# Reading the Zasp PDZ groove through side-chain swaps

The target is the PDZ domain of Zasp, a PDZ and LIM domain protein from Drosophila melanogaster. Its binding site is a groove between a strand and a helix, and our binder is a 94-residue miniprotein.

Target sequence: QIKLSRFDAQPWGFRLQGGTDFAQPLLVQKVNAGSLSEQAGLQPGDAVVKINDVDVFNLRHKDAQDIVVRSGNNFVITVQRGG

Starting binder: SPPLYPLTIILPPKKEEVRKYTPEELADWAEKNGFNVLGFNKFTMPDGIKAAQITLTATKTQLRILYRELERYAPEKRGEPIEEAFRDIRRMLQ

A model of the two together, with the target as the first chain:
């Protein structure tokens, strides 16, 4: 479980790929060097399990992103990392 | 703080003889220029053409900058999916 907090809507520094509409799991595609996301421990390839308290397994890409957008400057992302 | 506008951009692959902007390079450009790029997905359109979807949030100032960059990327793309992004940006800037 990784908490992300930002000030004044600055970029989080991660991007996602996937979702049910792309027939692919929701994954962290990229984490920008020096970003809030990197500092919080997010890594490329992390499988997203939850955003806040919402399970993402049945969400379209934009549905998952809408949760992040609606969260403002604070949210929690739960990921599963290889193994 | 200024309001953020969510935007979806759908881009076909660039033509070989054109500038070196692939859809991924545009997303990278946006990240480098302070945009909050949230997603990037490759997919195949119903007509078989490969495309990419970029999702981001932007302020109005950032939308003006992005509009000009998109004009450089695909200035002749009438009737293409990128036209929707141009329309959305114009609507948001009204």
């Amino acid at each position: 479980q990784i908490k992300l907090s930002r000030f004044d809507a600055q970029p989080w520094g991660f991007r996602l790929q996937g979702g049910t509409d792309f027939a692919q799991p929701l994954l962290v595609q990229k984490v920008n060097a020096g970003s809030l996301s990197e500092q919080a421990g997010l890594q490329p390839g992390d499988a997203v399990v939850k955003i806040n308290d919402v399970d993402v397994f049945n969400l379209r890409h934009k549905d998952a992103q809408d949760i992040v957008v609606r969260s403002g400057n604070n949210f929690v992302i739960t990921v599963q990392r290889g193994g | 703080s200024p309001p953020l506008y969510p935007l979806t951009i759908i881009l076909p692959p660039k033509k070989e003889e054109v500038r070196k902007y692939t859809p991924e390079e545009l997303a990278d450009w946006a990240e480098k220029n302070g945009f909050n790029v949230l997603g990037f997905n490759k997919f195949t359109m119903p007509d078989g053409i490969k495309a990419a979807q970029i999702t981001l949030t932007a302020t109005k100032t950032q939308l003006r900058i992005l509009y000009r960059e998109l004009e450089r990327y695909a200035p002749e793309k009438r009737g293409e999916p990128i036209e929707e992004a141009f329309r959305d940006i114009r609507r948001m800037l009204q």

The target's Phe14, Arg15 and Leu16 form the strand side of the groove, facing the helix bearing His61, Gln65 and Val69. A loop carrying Pro11 and Trp12 lies at one end, and Phe22 at the other. The binder's second strand pairs with target Leu16, while its first helix reaches target Arg15 and Lys30.

All structures here are models, and all effects on binding are estimates that no experiment has tested. Each step swaps binder residues in the current lead, the best design so far, and is judged against it.

## 1. Val37→Trp and Gly39→Met

What happens when two small residues in the binder's second strand grow? The variant underperforms badly in silico, with no reliable pose. Val37 only grazes target Phe14 and Arg15, and Gly39 sits lightly against target Leu16, His61 and Gln65, among others. The strand may lack room for such bulk, though either swap could be responsible.

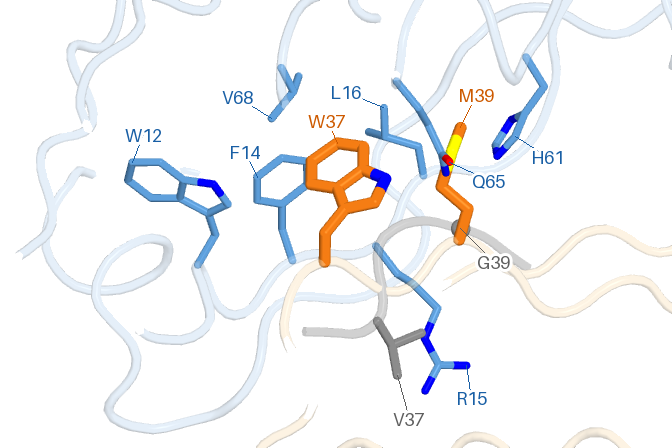
Val37→Trp and Gly39→Met laid onto the earlier pose near target Phe14, Arg15, Leu16 and His61, with old side chains gray, new ones orange and target residues blue. In every panel, a dashed line is a polar contact in that particular model; the discussion ignores those that don't recur across predictions.

## 2. Glu31→Gln and Thr55→Ser

How do two conservative swaps fare? They are predicted to diminish binding sharply, leaving no trustworthy complex. Helical Glu31 forms salt bridges with target Arg15 and Lys30, which neutral glutamine cannot make. Thr55, in the third strand, hydrogen-bonds to and packs against target Gln65, and serine lacks its methyl group. Either loss could matter.

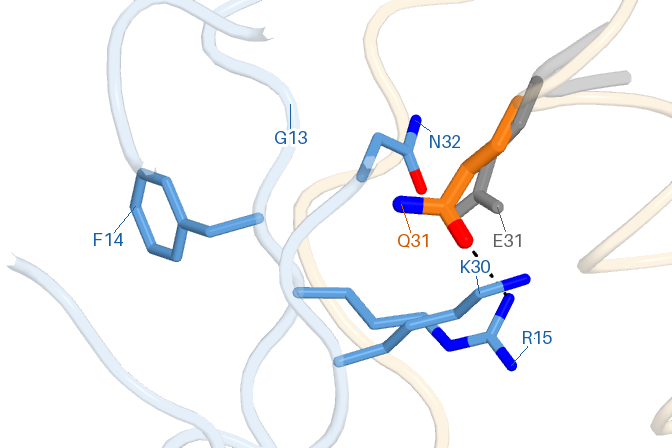
Glu31→Gln beside target Arg15, Lys30 and Asn32.

## 3. Leu38→Thr

What does a smaller, polar residue do midway along the second strand? It underperforms in silico. Thr38 keeps the backbone hydrogen bonds to target Leu16 and Gln65 but loses leucine's packing against Gln65. That probably costs more than binder Asn41 gains by settling against target Gln17.

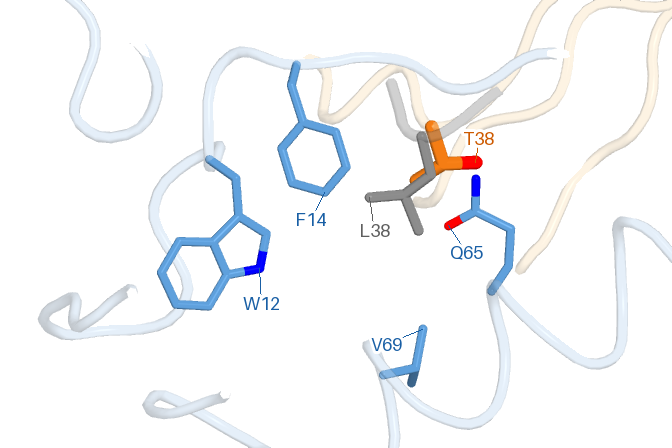
Leu38→Thr with target Trp12, Phe14, Gln65 and Val69.

## 4. Leu38→Trp and Asn41→Leu

And if that strand becomes more hydrophobic? Predicted binding falls steeply, and no dependable pose emerges. Tryptophan may crowd the groove where Leu38 sits. Meanwhile, leucine cannot reproduce Asn41's hydrogen bonds to target His61 and the Gly18 backbone. The two effects cannot be separated.

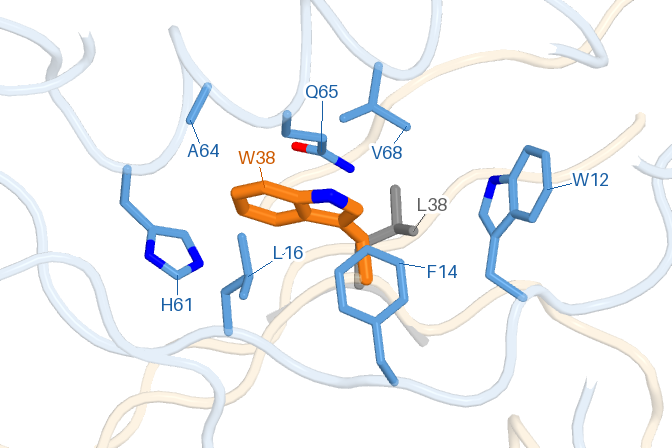
Leu38→Trp among target Phe14, Leu16, His61 and Gln65.

## 5. Asn36→Asp and Phe40→Tyr

What comes of adding a charge and a hydroxyl to the same strand? The pair is predicted to boost binding and becomes the current lead. Asn36 only rests on target Pro11, whereas Asp36 also forms a salt bridge with target Arg6 and a hydrogen bond to the Trp12 backbone. Tyr40 retains phenylalanine's contacts with target Leu16 and Gln29 and adds packing against Arg15. Both plausibly help, and both carry forward.

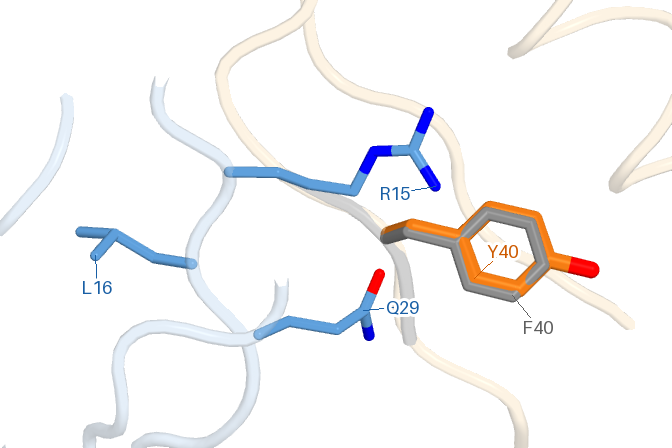
Phe40→Tyr next to target Arg15, Leu16 and Gln29.

## 6. Glu31→Asp and Leu38→Thr

How does threonine fare alongside a shorter helix acid? The pair roughly ties in silico, so the current lead stays. Asp31 preserves the salt bridges to target Arg15 and Lys30 and adds a hydrogen bond to Asn32. Thr38 bonds to target Gln65 through its side chain instead of its backbone. Binder Val37 gains packing on target Arg15, while binder Thr57 leaves target Val69. Gains and losses may cancel.

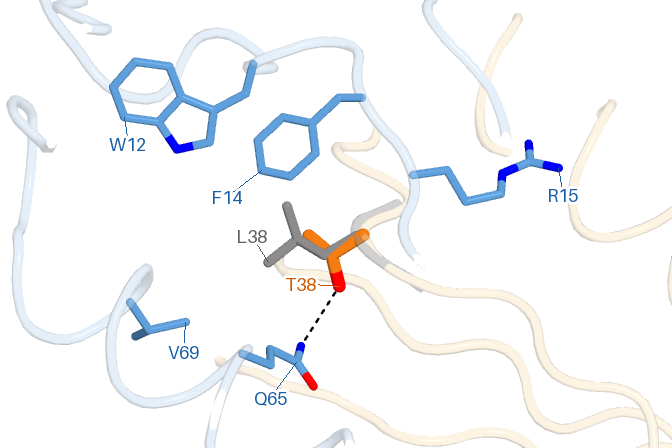
Leu38→Thr near target Phe14, Arg15, Gln65 and Val69.

## 7. Leu38→Phe

What about a phenyl ring here? It outperforms leucine in silico, and Phe38 joins the current lead. The backbone bond to target Gln65 goes, but strand pairing survives, and the ring nestles among target Phe14, Leu16, His61, Ala64, Gln65 and Val68. Filling this largely nonpolar pocket is the likely benefit. Elsewhere, binder Glu24 gains a salt bridge to target Arg15, and binder Leu56 a backbone bond to target Gln65.

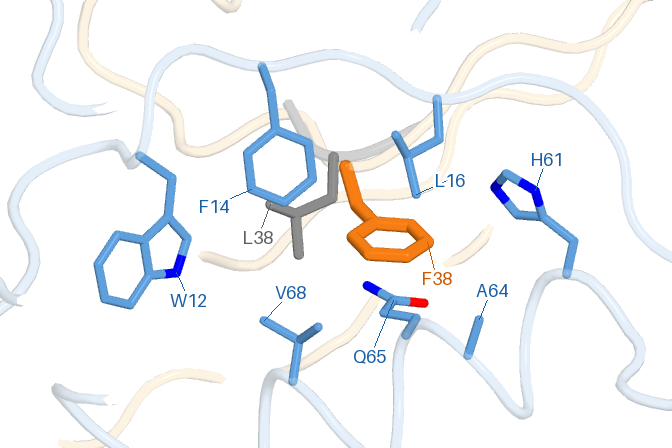
Leu38→Phe amid target Phe14, Leu16, His61, Ala64, Gln65 and Val68.

## 8. Pro6→Asn

What does a swap in the binder's first strand do? This one is predicted to diminish binding. Proline just brushes target Gln65, and asparagine only skims Gln65, Asp66 and Val69. Binder Leu56 loses its backbone bond to target Gln65. Proline's rigidity may help position this region, but the contacts explain little.

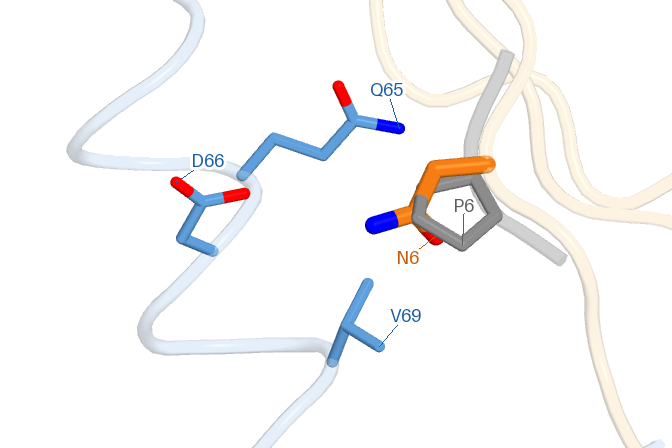
Pro6→Asn opposite target Gln65, Asp66 and Val69.

## 9. Asp36→His

How does histidine compare with aspartate on the second strand? It underperforms by a wide margin in silico. His36 packs against target Pro11, Trp12 and Phe14 and bonds to the Phe14 backbone, but gives up the Arg6 salt bridge and the Trp12 backbone bond. Binder Glu24 also loses target Arg15. Extra packing seems a poor trade for a well-placed charge.

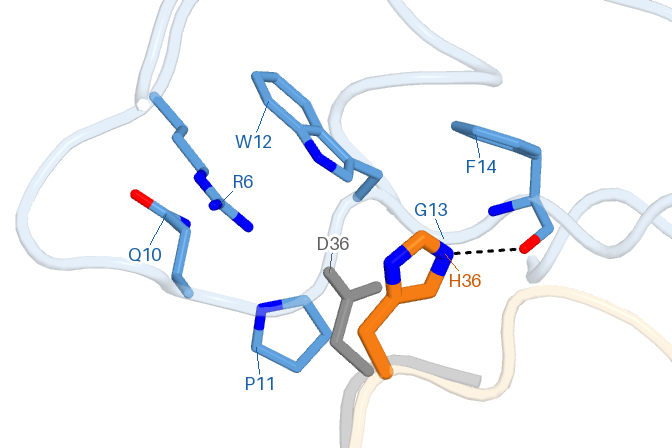
Asp36→His by target Arg6, Pro11, Trp12 and Phe14.

## 10. Ala27→Leu and Phe38→Thr

What if bulk is added to the helix and removed from the strand? The combination is predicted to diminish binding. Leu27 presses on target Arg15, which alanine hardly reaches, but binder Glu24 and Asp28 lose their salt bridges to that arginine, and Asp28 loses target Lys30 too. Thr38 hydrogen-bonds to target Gln65 but gives up the ring's packing. Either swap could carry the cost.

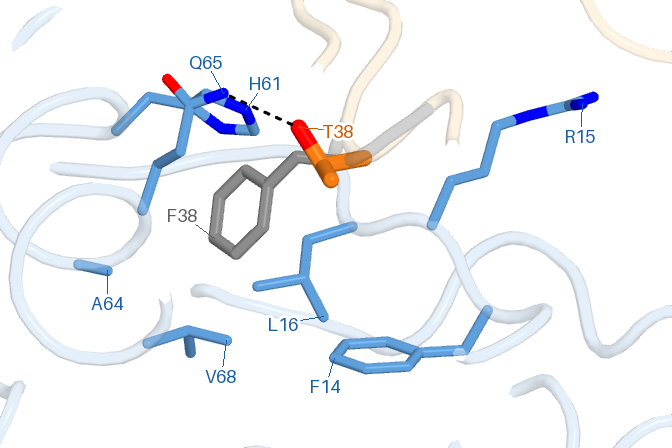
Phe38→Thr facing target Phe14, Leu16, His61 and Gln65.

## 11. Asp36→Thr and Phe38→Tyr

How does the strand take two hydroxyl-bearing residues? It underperforms heavily in silico. Thr36 keeps only the packing on target Pro11, with no salt bridge. Tyr38 lies against target Gln65 and Val69 instead of filling the pocket, perhaps because its hydroxyl fits poorly inside. Binder Tyr40 also loses its packing on target Arg15 and its bond to Gln29.

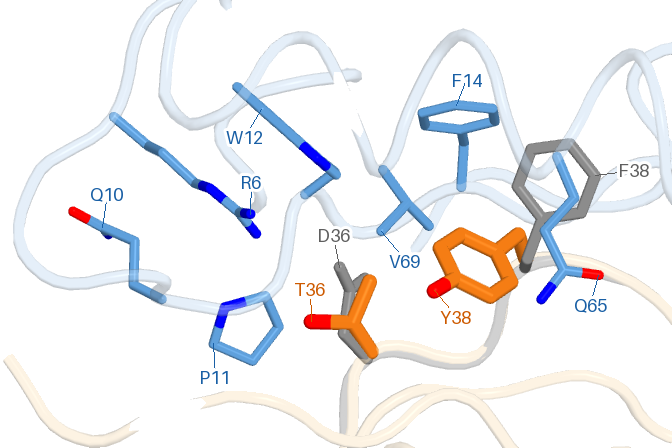
Phe38→Tyr and Asp36→Thr with target Arg6, Pro11, Gln65 and Val69.

## 12. Phe38→Thr and Ile49→Ala

What follows from trimming residues in both the second and third strands? Predicted binding drops. Thr38 again trades pocket packing for a hydrogen bond to target Gln65, and binder Glu24 loses target Arg15. Neither isoleucine nor alanine at 49 makes lasting target contact, so any effect there is presumably indirect.

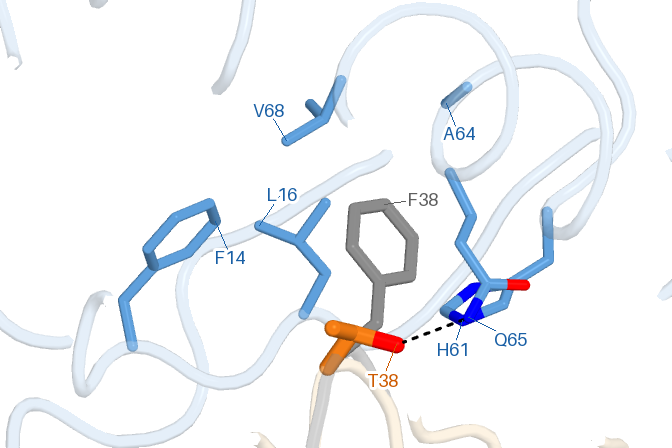
Phe38→Thr alongside target Phe14, Leu16, Gln65 and Val68.

## 13. Arg19→Lys and Phe38→Leu

Does it matter if leucine returns, together with a loop swap? The variant underperforms in silico. Binder position 19 has no stable target contact with either residue. Leu38 keeps the strand pairing but packs only on target Gln65. This agrees with the preference for phenylalanine in step 7, although the lysine may contribute.

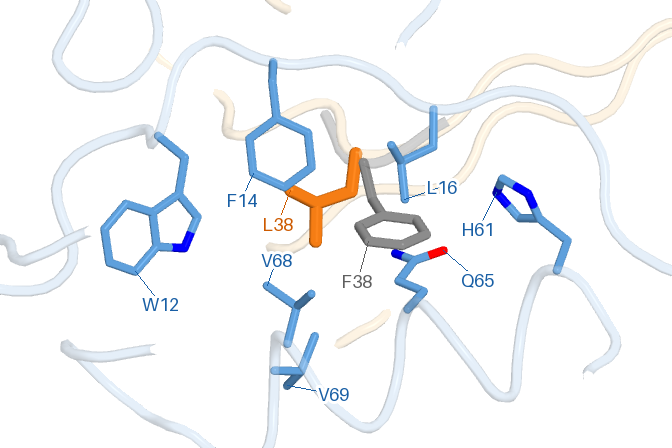
Phe38→Leu near target Phe14, Leu16, His61 and Gln65.

## 14. Asp36→Glu and Phe38→His

What about a longer acid and a polar ring? Together they are predicted to diminish binding greatly. Glu36 reproduces aspartate's contacts, including the salt bridge to target Arg6. His38 misses the pocket and rests on target Gln65 and Val69, while binder Tyr40 loosens from target Arg15 and Gln29. The contacts point toward histidine, but do not clear glutamate.

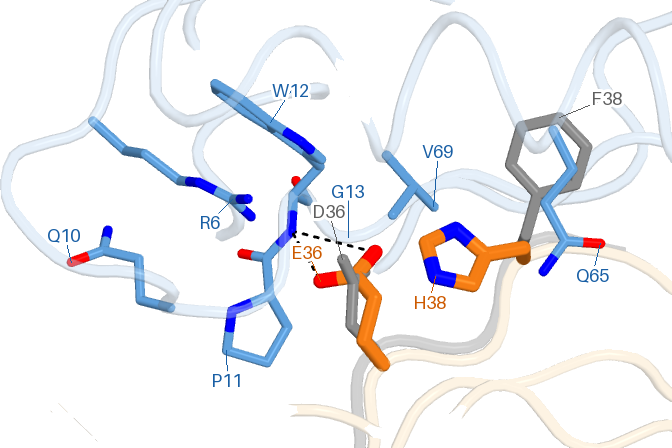
Phe38→His and Asp36→Glu beside target Arg6, Pro11, Gln65 and Val69.

## 15. Pro13→Met and Phe38→Thr

How does threonine do when paired with a swap in a binder loop? This pair outperforms the current lead in silico and replaces it. Thr38 gives up the ring's packing but bonds to target Gln65 through both backbone and side chain, still pairing with Leu16. Binder Asp36 adds packing on target Trp12 and a bond to the Gly13 backbone.

Neither proline nor methionine at 13 has steady target contact. Since Phe38→Thr loses with other partners, the loop swap may subtly reseat the strand, but the contacts do not show how, and Met13 is never tried alone.

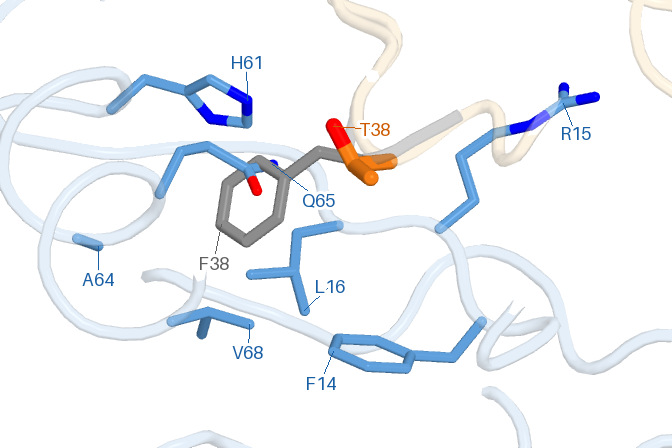
Phe38→Thr with target Phe14, Leu16, His61 and Gln65.

## 16. Asp36→Gln

What does a neutral amide do at this strand position? It is predicted to diminish binding severely. Gln36 bonds to the backbone of target Trp12, Gly13 and Phe14, yet loses the Arg6 salt bridge and the Trp12 packing. Binder Tyr40 again slips from target Arg15 and Gln29. As with histidine, the missing charge is the likeliest cause.

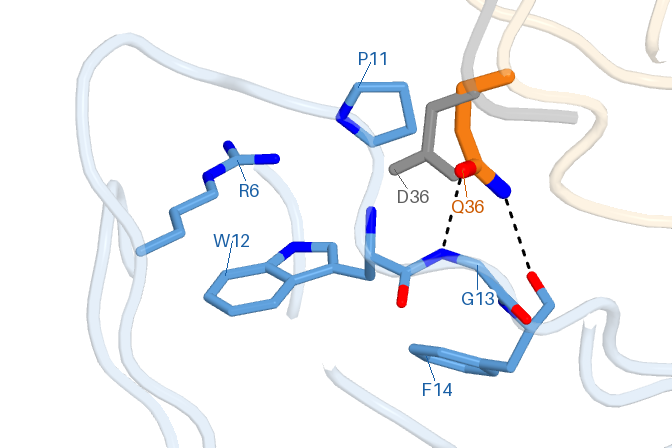
Asp36→Gln by target Arg6, Trp12, Gly13 and Phe14.

## 17. Ser1→Val and Asn41→Gly

What happens when the binder's N-terminus and second strand each lose a polar group? The design underperforms drastically in silico and has no credible pose. Ser1 hydrogen-bonds to target Asn73 and the Asp8 backbone. Asn41 bonds to target His61 and the Gly18 backbone while packing on Gln17 and Phe22. Neither replacement offers those side-chain bonds, so either could be at fault.

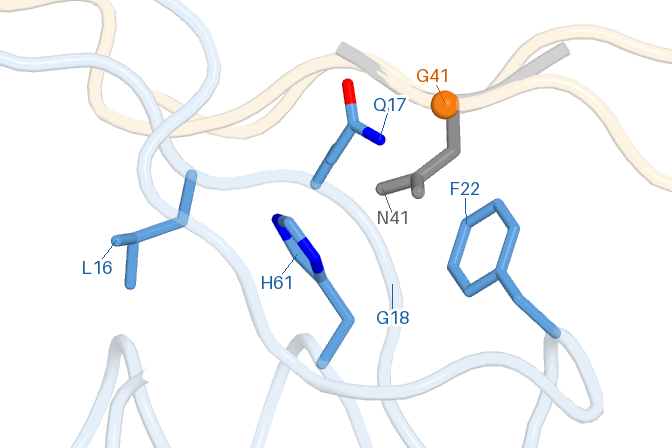
Asn41→Gly among target Gln17, Gly18, Phe22 and His61.

## 18. Glu31→Gln and Tyr40→Leu

And a neutral helix residue combined with an aliphatic strand residue? Predicted binding falls far, with no convincing complex. Glutamine forfeits Glu31's salt bridges to target Arg15 and Lys30, and leucine lacks the ring that Tyr40 lays against target Arg15 and Gln29. The shared swap with step 2 casts suspicion on Gln31 without isolating it.

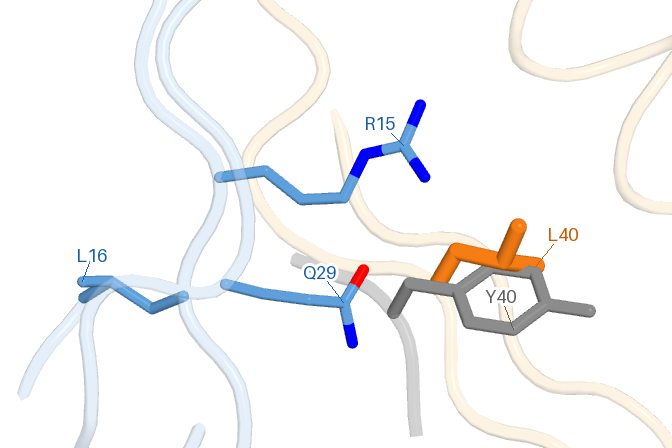
Tyr40→Leu laid onto the earlier pose beside target Arg15, Leu16 and Gln29.

## What this target wants from a binder

The best design comes from step 15 and carries Pro13→Met, Asn36→Asp, Leu38→Thr and Phe40→Tyr. It far outperforms the start in silico, with a confidently modeled interface.

Final binder: SPPLYPLTIILPMKKEEVRKYTPEELADWAEKNGFDVTGYNKFTMPDGIKAAQITLTATKTQLRILYRELERYAPEKRGEPIEEAFRDIRRMLQ

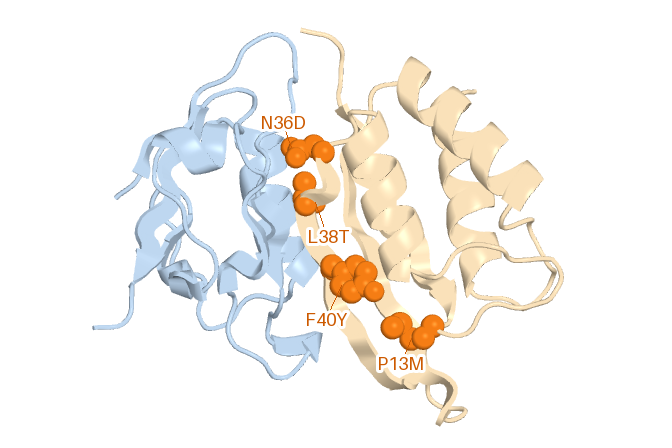
The whole final complex, with the target pale blue, the binder pale orange and side chains that differ from the start as orange spheres.

The predictions favor a binder strand paired with target Leu16 through positions 38 and 40. Along it, they favor aspartate at 36 facing target Arg6 and the Trp12 loop, an aromatic ring at 40 against target Arg15 and Gln29, and asparagine at 41 reaching target Gly18 and His61. On the binder helix, acids at 28 and 31 complement the basic patch of target Arg15 and Lys30. The evidence for 36 is the most direct, since 31, 40 and 41 change only in pairs and 28 is never swapped.

Binder position 38 depends on context. Phenylalanine fills the pocket and beats leucine in silico, while threonine, bonding to target Gln65, comes out ahead only alongside Met13.

The predictions argue against neutral residues at binder position 36 and against replacing binder Pro6 with asparagine. More tentatively, because these swaps come in pairs, they disfavor bulk at 37 and 39, tryptophan, tyrosine or histidine at 38, and loss of the charge at 31 or the amide at 41.